Fitting an antibody to the ribonuclease P protein

A surface that mixes arginines and lysines with glutamates, nonpolar side chains and exposed backbone poses a chemical problem: a binder must cover the greasy parts while repaying each polar group for the water it displaces. The target here, a bacterial ribonuclease P protein component, offers such a site to an antibody Fv. Every structure and outcome below is a computed, presumably reasonable guess, and nothing has been measured.

Target: MKGFRLEKRRILGGRNEFNEIFNHGRRVSSKHFLLLTQKAEESKFAFTVSRKIGGAVRRNFAKRRLREILRLNQERLPEKIHIILQAKPGFERTNFELLSEEFVVLLKKIKPIN

Starting antibody: VH: DVQLQESGPSLVKPSQTLSLTCSVTGDFDIFDSWSWIRKFPGNRLEYMGYVYSSGSAYYNPSLKSRISITRDTSKNQYYLDLNSVTTEDTATYYCANDDGEYWGQGTLVTVSA VL: DIVLTQSPATLSVTPGNSVSLSCRASQSIIQMLHWYQQKSHESPRLLIKYADERASGIPSRFRGRGRGTRFRLSINSVETEDFGMYFCQQSFDLPYTFGGGTKLEIK

The predicted pose of the binder on its target:
């Protein structure tokens, strides 16, 4: 029902792809997320975690939650987009349902409004 | 740090176009968006819209037919055009970055015959 | 549009005392609520972002809290420089909107 796993080919695979988004992407923020986006020929994703969240255990937990949040909302994403999604400090202590609501609001900001 | 400054006419006649410029200096990130906000007499604030450095823009629906927000990235300038003004458009106009951490000083625009 | 209702409209306080300002949203905005201070003849100054996060350079006597529809700004031990207007602003849905403001004045 929340059916589709993130396919491996949809994960940003290299430093060059990652750096391209940092150099040319749009930045959009909320309390617990930083989102960097760029138009692309396909949809690919990367996940990062703020070093301020703490050590490897906390960051790995946050990264798993980031992936799950994106996976559950894949149908809300624009097509043909590269996304870097970062967990900001406080993410790791915030209820999953609240983070999910916040993420849906954040996605509205990346949609063209013209 | 970032500094913003509004410029433009302080007096505009009804039915004319109000045109303002926001000049941005300092540590500028071309991926940020920049907003226009106005404050009416009586302390009412209105969010007018924003533009990204890419040129994508949002306009408050209450102003959609009259407003245009544009930019010139080579000059680090962001522009507000508000068409067909009336005395009800008299306000102090501010530009700000998208997070609201940096604001210009504001410019009072009076619409009067 | 999301309506933000601030109360009280005016709040008189003696310096050194503490106050709390209220902002109520017409629907849930989760924590997408920000607080600004505006003194006479100045631009708005961001105090609190996302309900409870102090902006850079803001003294710790300013504290925000809230979630959903009810939000408060607390100022512990008010200083003379704190008098002025306070506005809440939501960034949950477009158009973004502001509250009507609370005037903090000397008693």
């Amino acid at each position: 029902m929340k059916g589709f796993r993130l396919e491996k080919r949809r994960i940003l695979g290299g430093r060059n792809e990652f750096n391209e988004i940092f150099n040319h992407g749009r930045r959009v923020s909320s309390k617990h997320f930083l989102l960097l986006t760029q138009k692309a020929e396909e949809s690919k994703f990367a996940f990062t975690v703020s070093r301020k969240i703490g050590g490897a255990v906390r960051r790995n937990f946050a990264k798993r939650r980031l992936r799950e949040i994106l996976r559950l909302n894949q149908e809300r994403l624009p097509e043909k987009i590269h996304i870097i999604l970062q967990a900001k400090p406080g993410f790791e202590r915030t209820n999953f349902e609240l983070l999910s609501e916040e993420f849906v609001v954040l996605l509205k900001k990346i949609k063209p409004i013209n | 740090d970032v500094q913003l400054q509004e410029s433009g006419p302080s007096l505009v006649k009804p039915s004319q176009t109000l045109s303002l410029t926001c000049s941005v200096t300092g540590d500028f990130d071309i991926f940020d968006s920049w907003s226009w906000i106005r404050k009416f007499p009586g302390n009412r604030l209105e969010y007018m819209g924003y533009v990204y450095s890419s040129g994508s823009a949002y306009y408050n629906p209450s102003l959609k037919s009259r407003i245009s927000i544009t930019r010139d990235t080579s000059k680090n300038q962001y522009y507000l055009d508000l068409n067909s003004v009336t005395t009800e458009d008299t306000a102090t106009y501010y530009c700000a970055n998208d997070d609201g951490e940096y604001w210009g000083q504001g410019t009072l625009v009076t619409v009067s015959a | 549009d999301i309506v933000l209702t601030q109360s009280p409209a005016t709040l008189s306080v003696t310096p050194g005392n503490s106050v709390s300002l209220s902002c109520r949203a017409s629907q849930s905005i989760i924590q997408m609520l920000h607080w600004y201070q505006q003194k006479s003849h100045e631009s708005p100054r961001l105090l609190i972002k996302y309900a409870d996060e102090r902006a850079s350079g803001i003294p710790s006597r300013f504290r925000g809290r809230g979630r959903g529809t009810r939000f408060r700004l607390s100022i512990n031990s008010v200083e003379t420089e704190d008098f002025g207007m306070y506005f809440c602003q939501q960034s949950f849905d477009l158009p973004y909107t502001f509250g009507g403001g609370t005037k903090l004045e000397i008693k």

Antibody residues are marked HC for heavy chain or LC for light chain, and unmarked residues belong to the target. Numbering is sequential along each chain. At the start, HC Y52 rests on R26 and HC Y58 on I113. LC Q31, LC M32, LC Y50 and LC D52 gather around the target loop at S30 and K31, while LC I30 and LC F92 lie against the helix bearing E101, E102 and V105. Each step makes one or more swaps in the incumbent, the best design so far.

The variant with HC S54→N and LC Y50→N, set against the starting design, is predicted to be a far weaker binder. HC S54 only grazes R26, whereas LC Y50 lies against S30 and K31 and hydrogen-bonds to K31 through its backbone. The variant cannot be placed reliably on the target. Losing the aromatic ring is a plausible cause, but the two swaps are not separated.

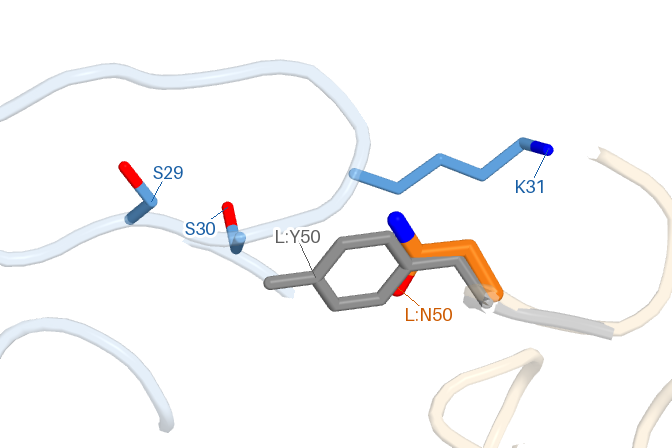
LC Y50→N near S29, S30 and K31, with the variant laid onto the earlier pose, the old side chain gray, the new one orange and target residues blue. The close-ups each come from a single predicted structure, whose polar contacts are dashed; the text counts only contacts that most of the models share.

When HC S56→N is modeled, the complex is destabilized. This CDR-H2 serine just brushes R26, and the asparagine variant has no dependable pose, so the contacts do not explain the loss.

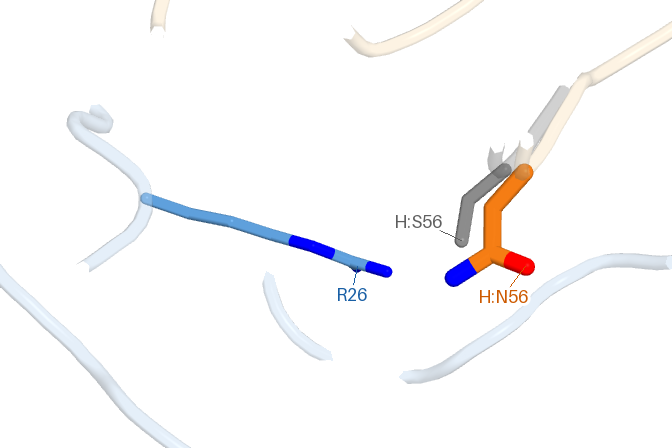
HC S56→N beside R26, with the variant laid onto the earlier pose.

Following HC S56→D, the target is expected to be bound better than by the incumbent. Aspartate, like serine, makes only glancing contact with R26 in this model. Since the similarly sized asparagine fares poorly, the likely benefit is a negative charge near the arginine, an attraction that needs no tight contact. The swap is carried forward.

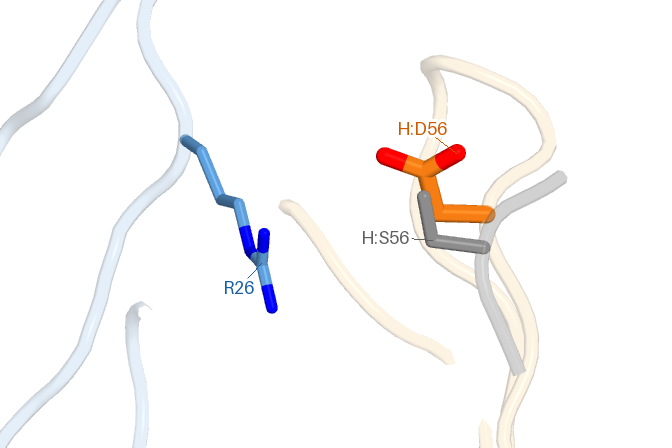
HC S56→D beside target R26.

Bearing LC Q31→F, the antibody binds with about the same predicted strength. The CDR-L1 glutamine touches K31, and phenylalanine also reaches H32, L98 and E102. LC I30 picks up L98, but LC M32 leaves S30. A wider footprint need not be a better one, and the incumbent stays.

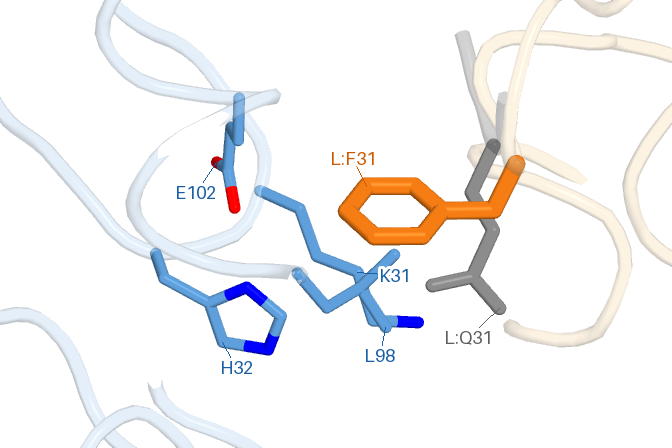
LC Q31→F among target K31, H32, L98 and E102.

HC F28→P, placed in the incumbent, leaves computed binding about where it was. Neither residue at this CDR-H1 position keeps a hold on the target, which may explain the tolerance, although HC Y58 loses its contact with I113. The swap is not kept.

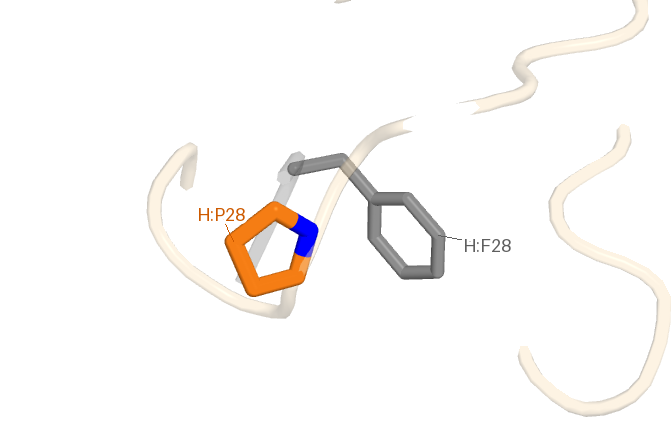
HC F28→P, with the old binder laid onto the new pose and no target residue near enough to draw.

Let's talk about HC I30→P with LC D52→P. The pair badly hurts predicted binding. In the incumbent, the HC I30 backbone hydrogen-bonds to R27 and LC D52 forms a salt bridge with K31, while the variant has no trustworthy pose. Proline restricts the backbone and lacks an amide hydrogen, so either swap could distort a binding loop. Both are dropped.

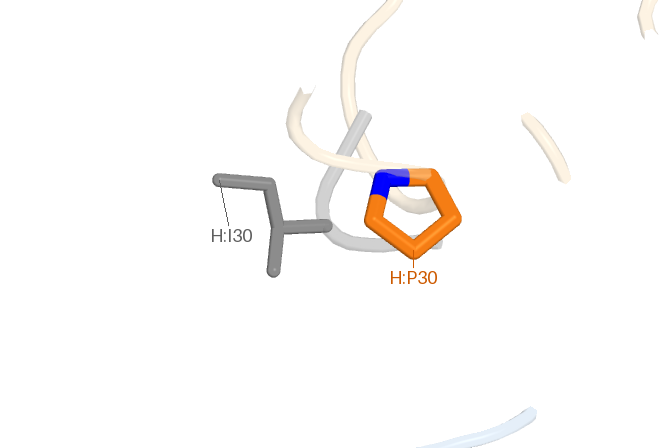
HC I30→P, with no target residue near enough to draw.

The LC S91→T variant is predicted to be roughly equivalent to the incumbent. This CDR-L3 residue hydrogen-bonds to K109 through its backbone, which serine and threonine both supply. The incumbent is unchanged.

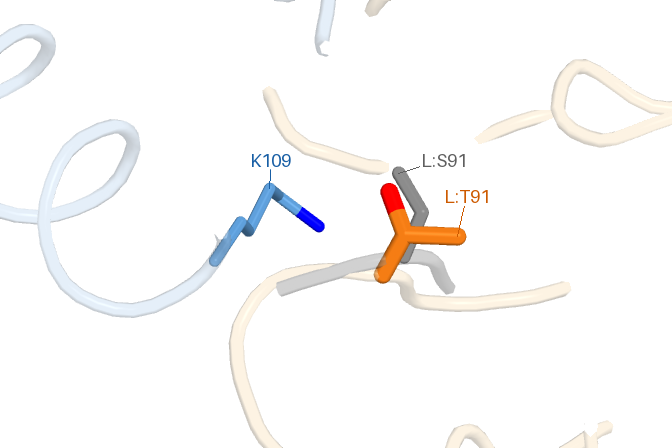
LC S91→T beside target K109.

When LC S91→T and LC L94→R are modeled together, the complex is stabilized. The backbone bond to K109 persists, and arginine lies against I113 as leucine does, presumably using its hydrocarbon stem. Because the threonine alone makes little difference, the arginine is the likely source of the gain, though the contacts do not show why. Both swaps enter the incumbent.

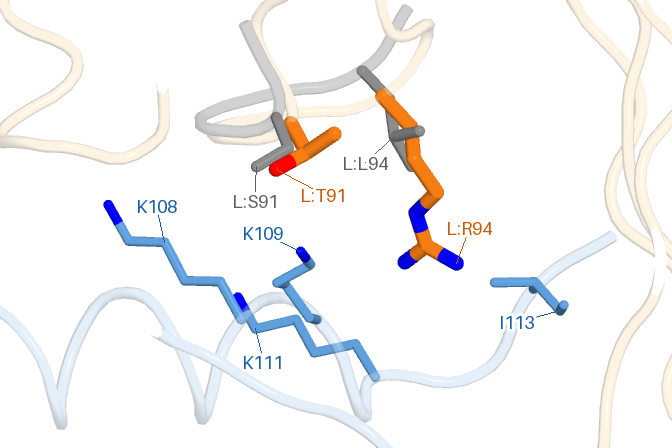
LC L94→R and LC S91→T with target K108, K109, K111 and I113.

Following LC Y50→L, the target is expected to be bound far worse than by the incumbent. Leucine at this CDR-L2 position still touches S30 and K31, but the backbone bond to K31 disappears, as does a salt bridge that HC D56 by now makes with R26. A new hydrogen bond from HC Y52 to R26 and a salt bridge from LC E53 to K31 do not compensate. Tyrosine stays, and its flat ring may seat this loop in a way that neither leucine nor asparagine can.

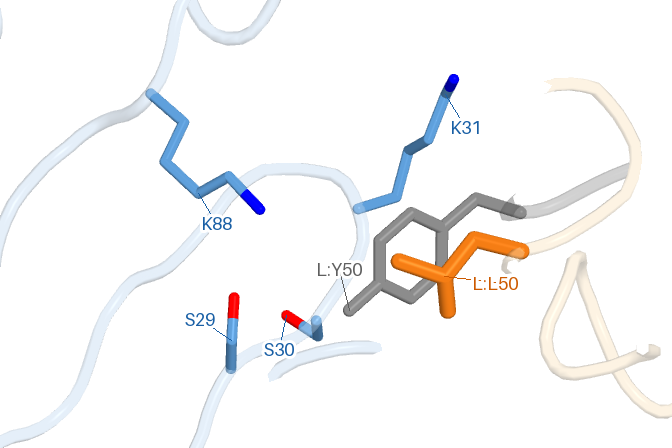
LC Y50→L with target S29, S30, K31 and K88.

Bearing LC I30→V, the antibody is predicted to bind less strongly. The CDR-L1 isoleucine fits against E101, E102 and V105 on the helix. Valine, one carbon smaller, only skims E101 and V105, and LC Y50 loses its backbone bond to K31. The extra reach appears to matter, and isoleucine is retained.

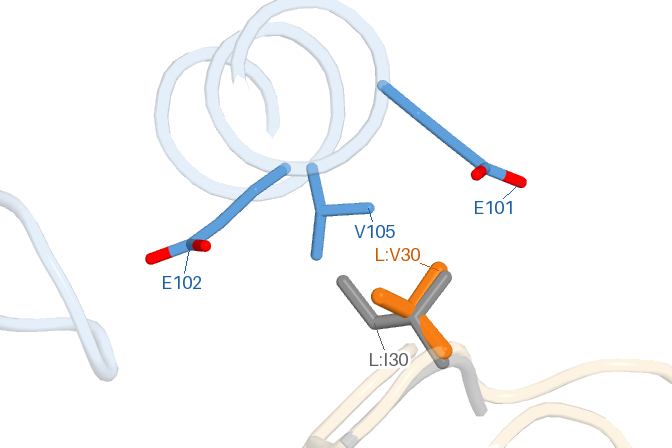
LC I30→V facing target E101, E102 and V105.

HC F31→N, placed in the incumbent, shifts computed binding favorably. The CDR-H1 phenylalanine has no lasting contact with the target. Asparagine hydrogen-bonds to the backbone of F22 and G25, nestles against G25 and L36, and pairs its own backbone with that of R27. Around it, HC D29 and HC D32 gain salt bridges to R27, and HC I30 meets N23. A small amide that satisfies exposed backbone seems to let the whole loop settle in. This variant becomes the incumbent.

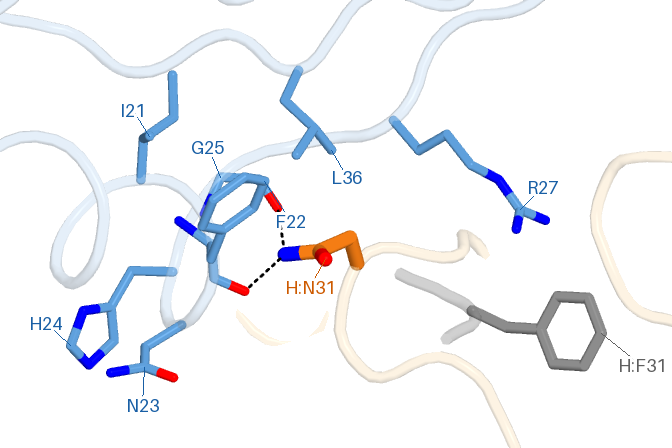
HC F31→N with target I21, F22, N23, H24, G25, R27 and L36, the old binder laid onto the new pose.

Consider HC S54→W. It hurts predicted binding. Where serine scarcely reaches R26, tryptophan spreads over H24, G25 and R26. However, HC N31 loses its packing on G25 and its backbone pairing with R27, HC I30 leaves N23, and LC R94 comes close to the like-charged R26. The bulky ring probably wins its contacts at the neighboring loop's expense, and it is discarded.

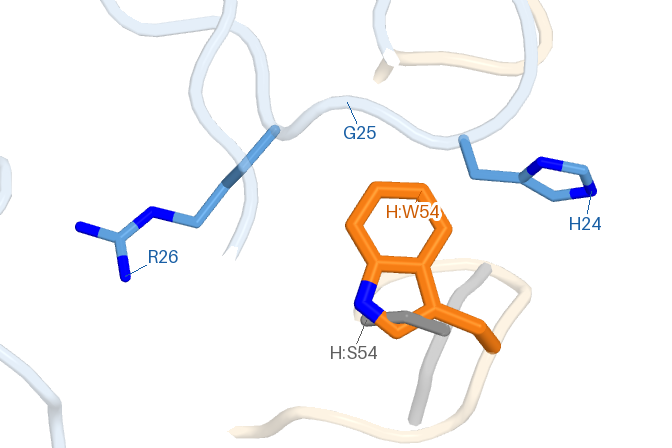
HC S54→W with target H24, G25 and R26.

The LC D52→G variant, set against the incumbent, is a roughly equal binder in the prediction. Glycine gives up the salt bridge to K31, and nearby contacts rearrange. LC Y50 trades its bond to K31 for one to the S30 backbone, LC M32 moves from K109 to V105, LC Q31 gains a hydrogen bond to E102, and LC R67 leaves L98. The gains may offset the losses. Aspartate stays.

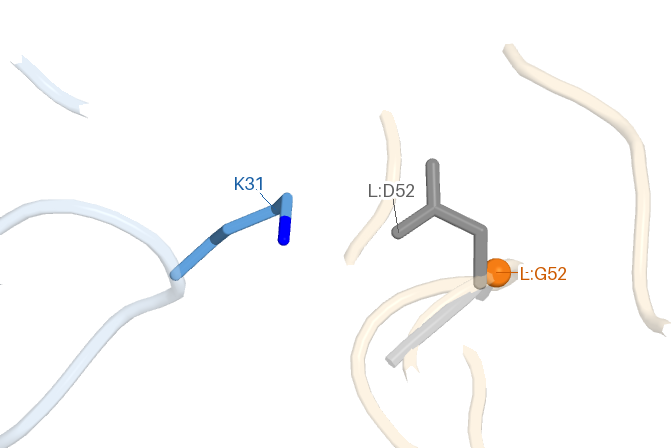
LC D52→G beside target K31.

When HC Y58→Q and LC D52→Y are modeled together, the complex is destabilized. Glutamine keeps the contact with I113 and adds a hydrogen bond to its backbone, while the new tyrosine loses the K31 salt bridge and finds no steady partner. LC Q31, LC M32 and LC Y50 rearrange as they do with glycine, and HC I30 leaves N23. Since glycine is tolerated, the missing salt bridge alone is an unlikely cause. Either the lost HC ring or the added LC bulk could be responsible, and neither swap is kept.

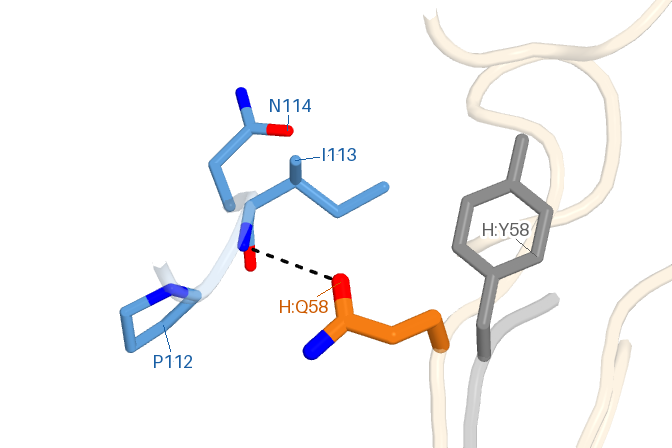
HC Y58→Q with target P112, I113 and N114.

Following HC Y52→F, the target is expected to be bound about as well as by the incumbent. The ring still lies on R26, but the hydrogen bond to the R27 backbone goes with the hydroxyl, and HC D56 gains a salt bridge to K39. The ring seems to matter more than its hydroxyl. The incumbent keeps tyrosine.

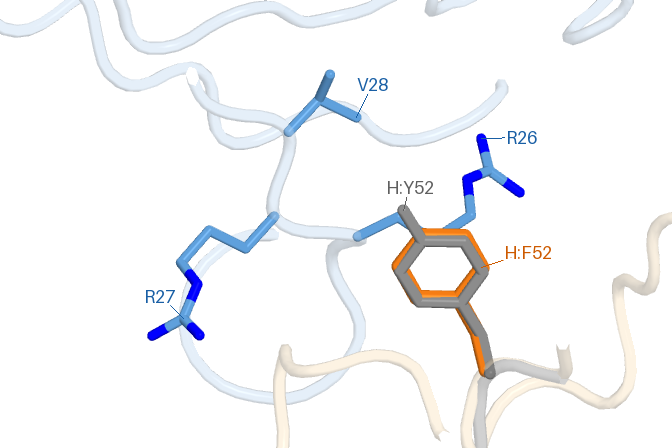
HC Y52→F with target R26, R27 and V28.

Bearing LC T91→Q, the antibody binds with essentially unchanged predicted strength. Glutamine makes the same backbone bond to K109 as threonine and serine, which suggests that the side chain contributes little. Threonine remains.

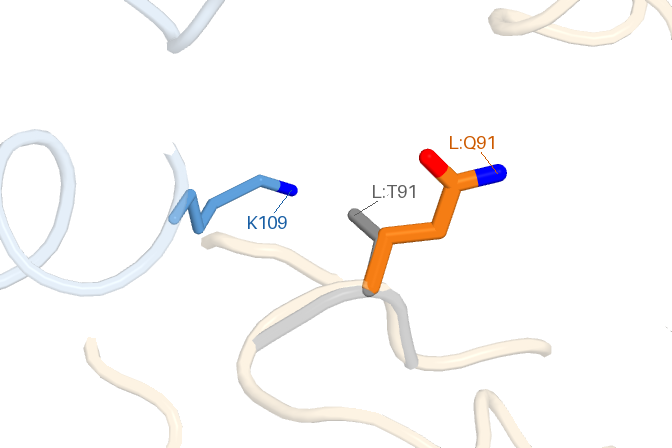
LC T91→Q beside target K109.

HC D56→K and LC R94→F, placed together in the incumbent, shift computed binding sharply for the worse. Lysine abandons the packing and salt bridge with R26 and turns to N114, touching it and bonding to its backbone. Phenylalanine fails to hold the arginine's contact with I113. Charge repulsion from R26 would fit the earlier benefit of aspartate, but the damage cannot be assigned to either swap alone. Both are rejected.

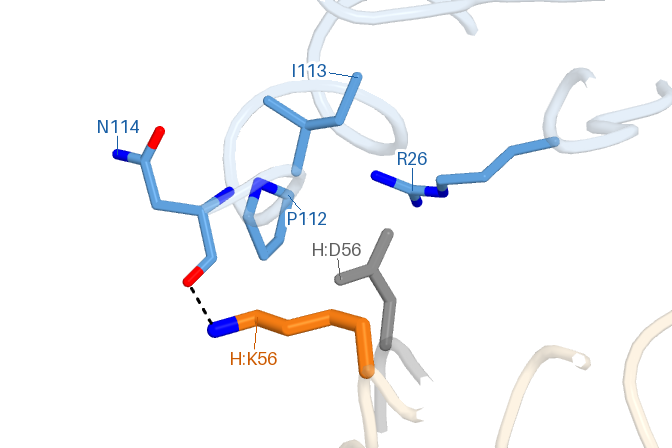
HC D56→K with target R26, P112, I113 and N114.

The best design overall carries HC F31→N, HC S56→D, LC S91→T and LC L94→R. It is predicted to bind far better than the start, with a confidently modeled interface.

Final antibody: VH: DVQLQESGPSLVKPSQTLSLTCSVTGDFDINDSWSWIRKFPGNRLEYMGYVYSSGDAYYNPSLKSRISITRDTSKNQYYLDLNSVTTEDTATYYCANDDGEYWGQGTLVTVSA VL: DIVLTQSPATLSVTPGNSVSLSCRASQSIIQMLHWYQQKSHESPRLLIKYADERASGIPSRFRGRGRGTRFRLSINSVETEDFGMYFCQQTFDRPYTFGGGTKLEIK

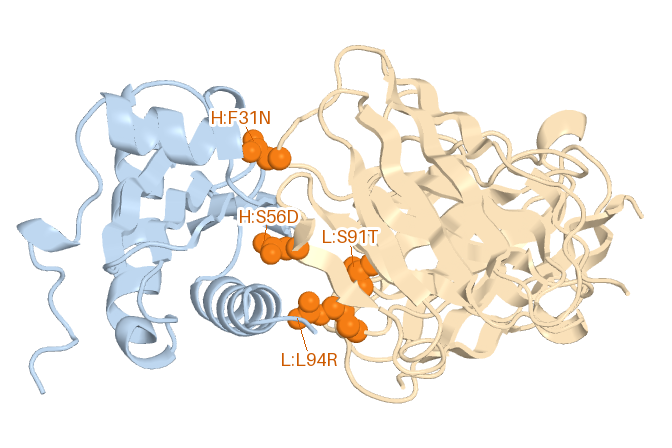
The whole final complex, with the target pale blue, the antibody pale orange and the side chains that differ from the start as orange spheres.

Along the target stretch from F22 to R27, the predictions favor acids facing the arginines and a small amide facing the backbone. HC D56 pairs with R26, HC D29 and HC D32 pair with R27, and HC N31 bonds to F22 and G25. An aromatic ring at HC 52, either tyrosine or phenylalanine, covers R26.

Elsewhere they favor tyrosine at LC 50 against S30 and K31, the full length of isoleucine at LC 30 against the helix, and arginine at LC 94, which shares I113 with HC Y58. LC 91 holds K109 through its backbone and accepts several polar side chains, while the salt bridge from LC D52 appears dispensable. The predictions argue against shrinking LC Y50 or LC I30, crowding HC 54 with a large ring, or putting asparagine at HC 56. With less certainty, because the swaps come in pairs, they also disfavor prolines at contacting loop positions and a positive charge facing R26.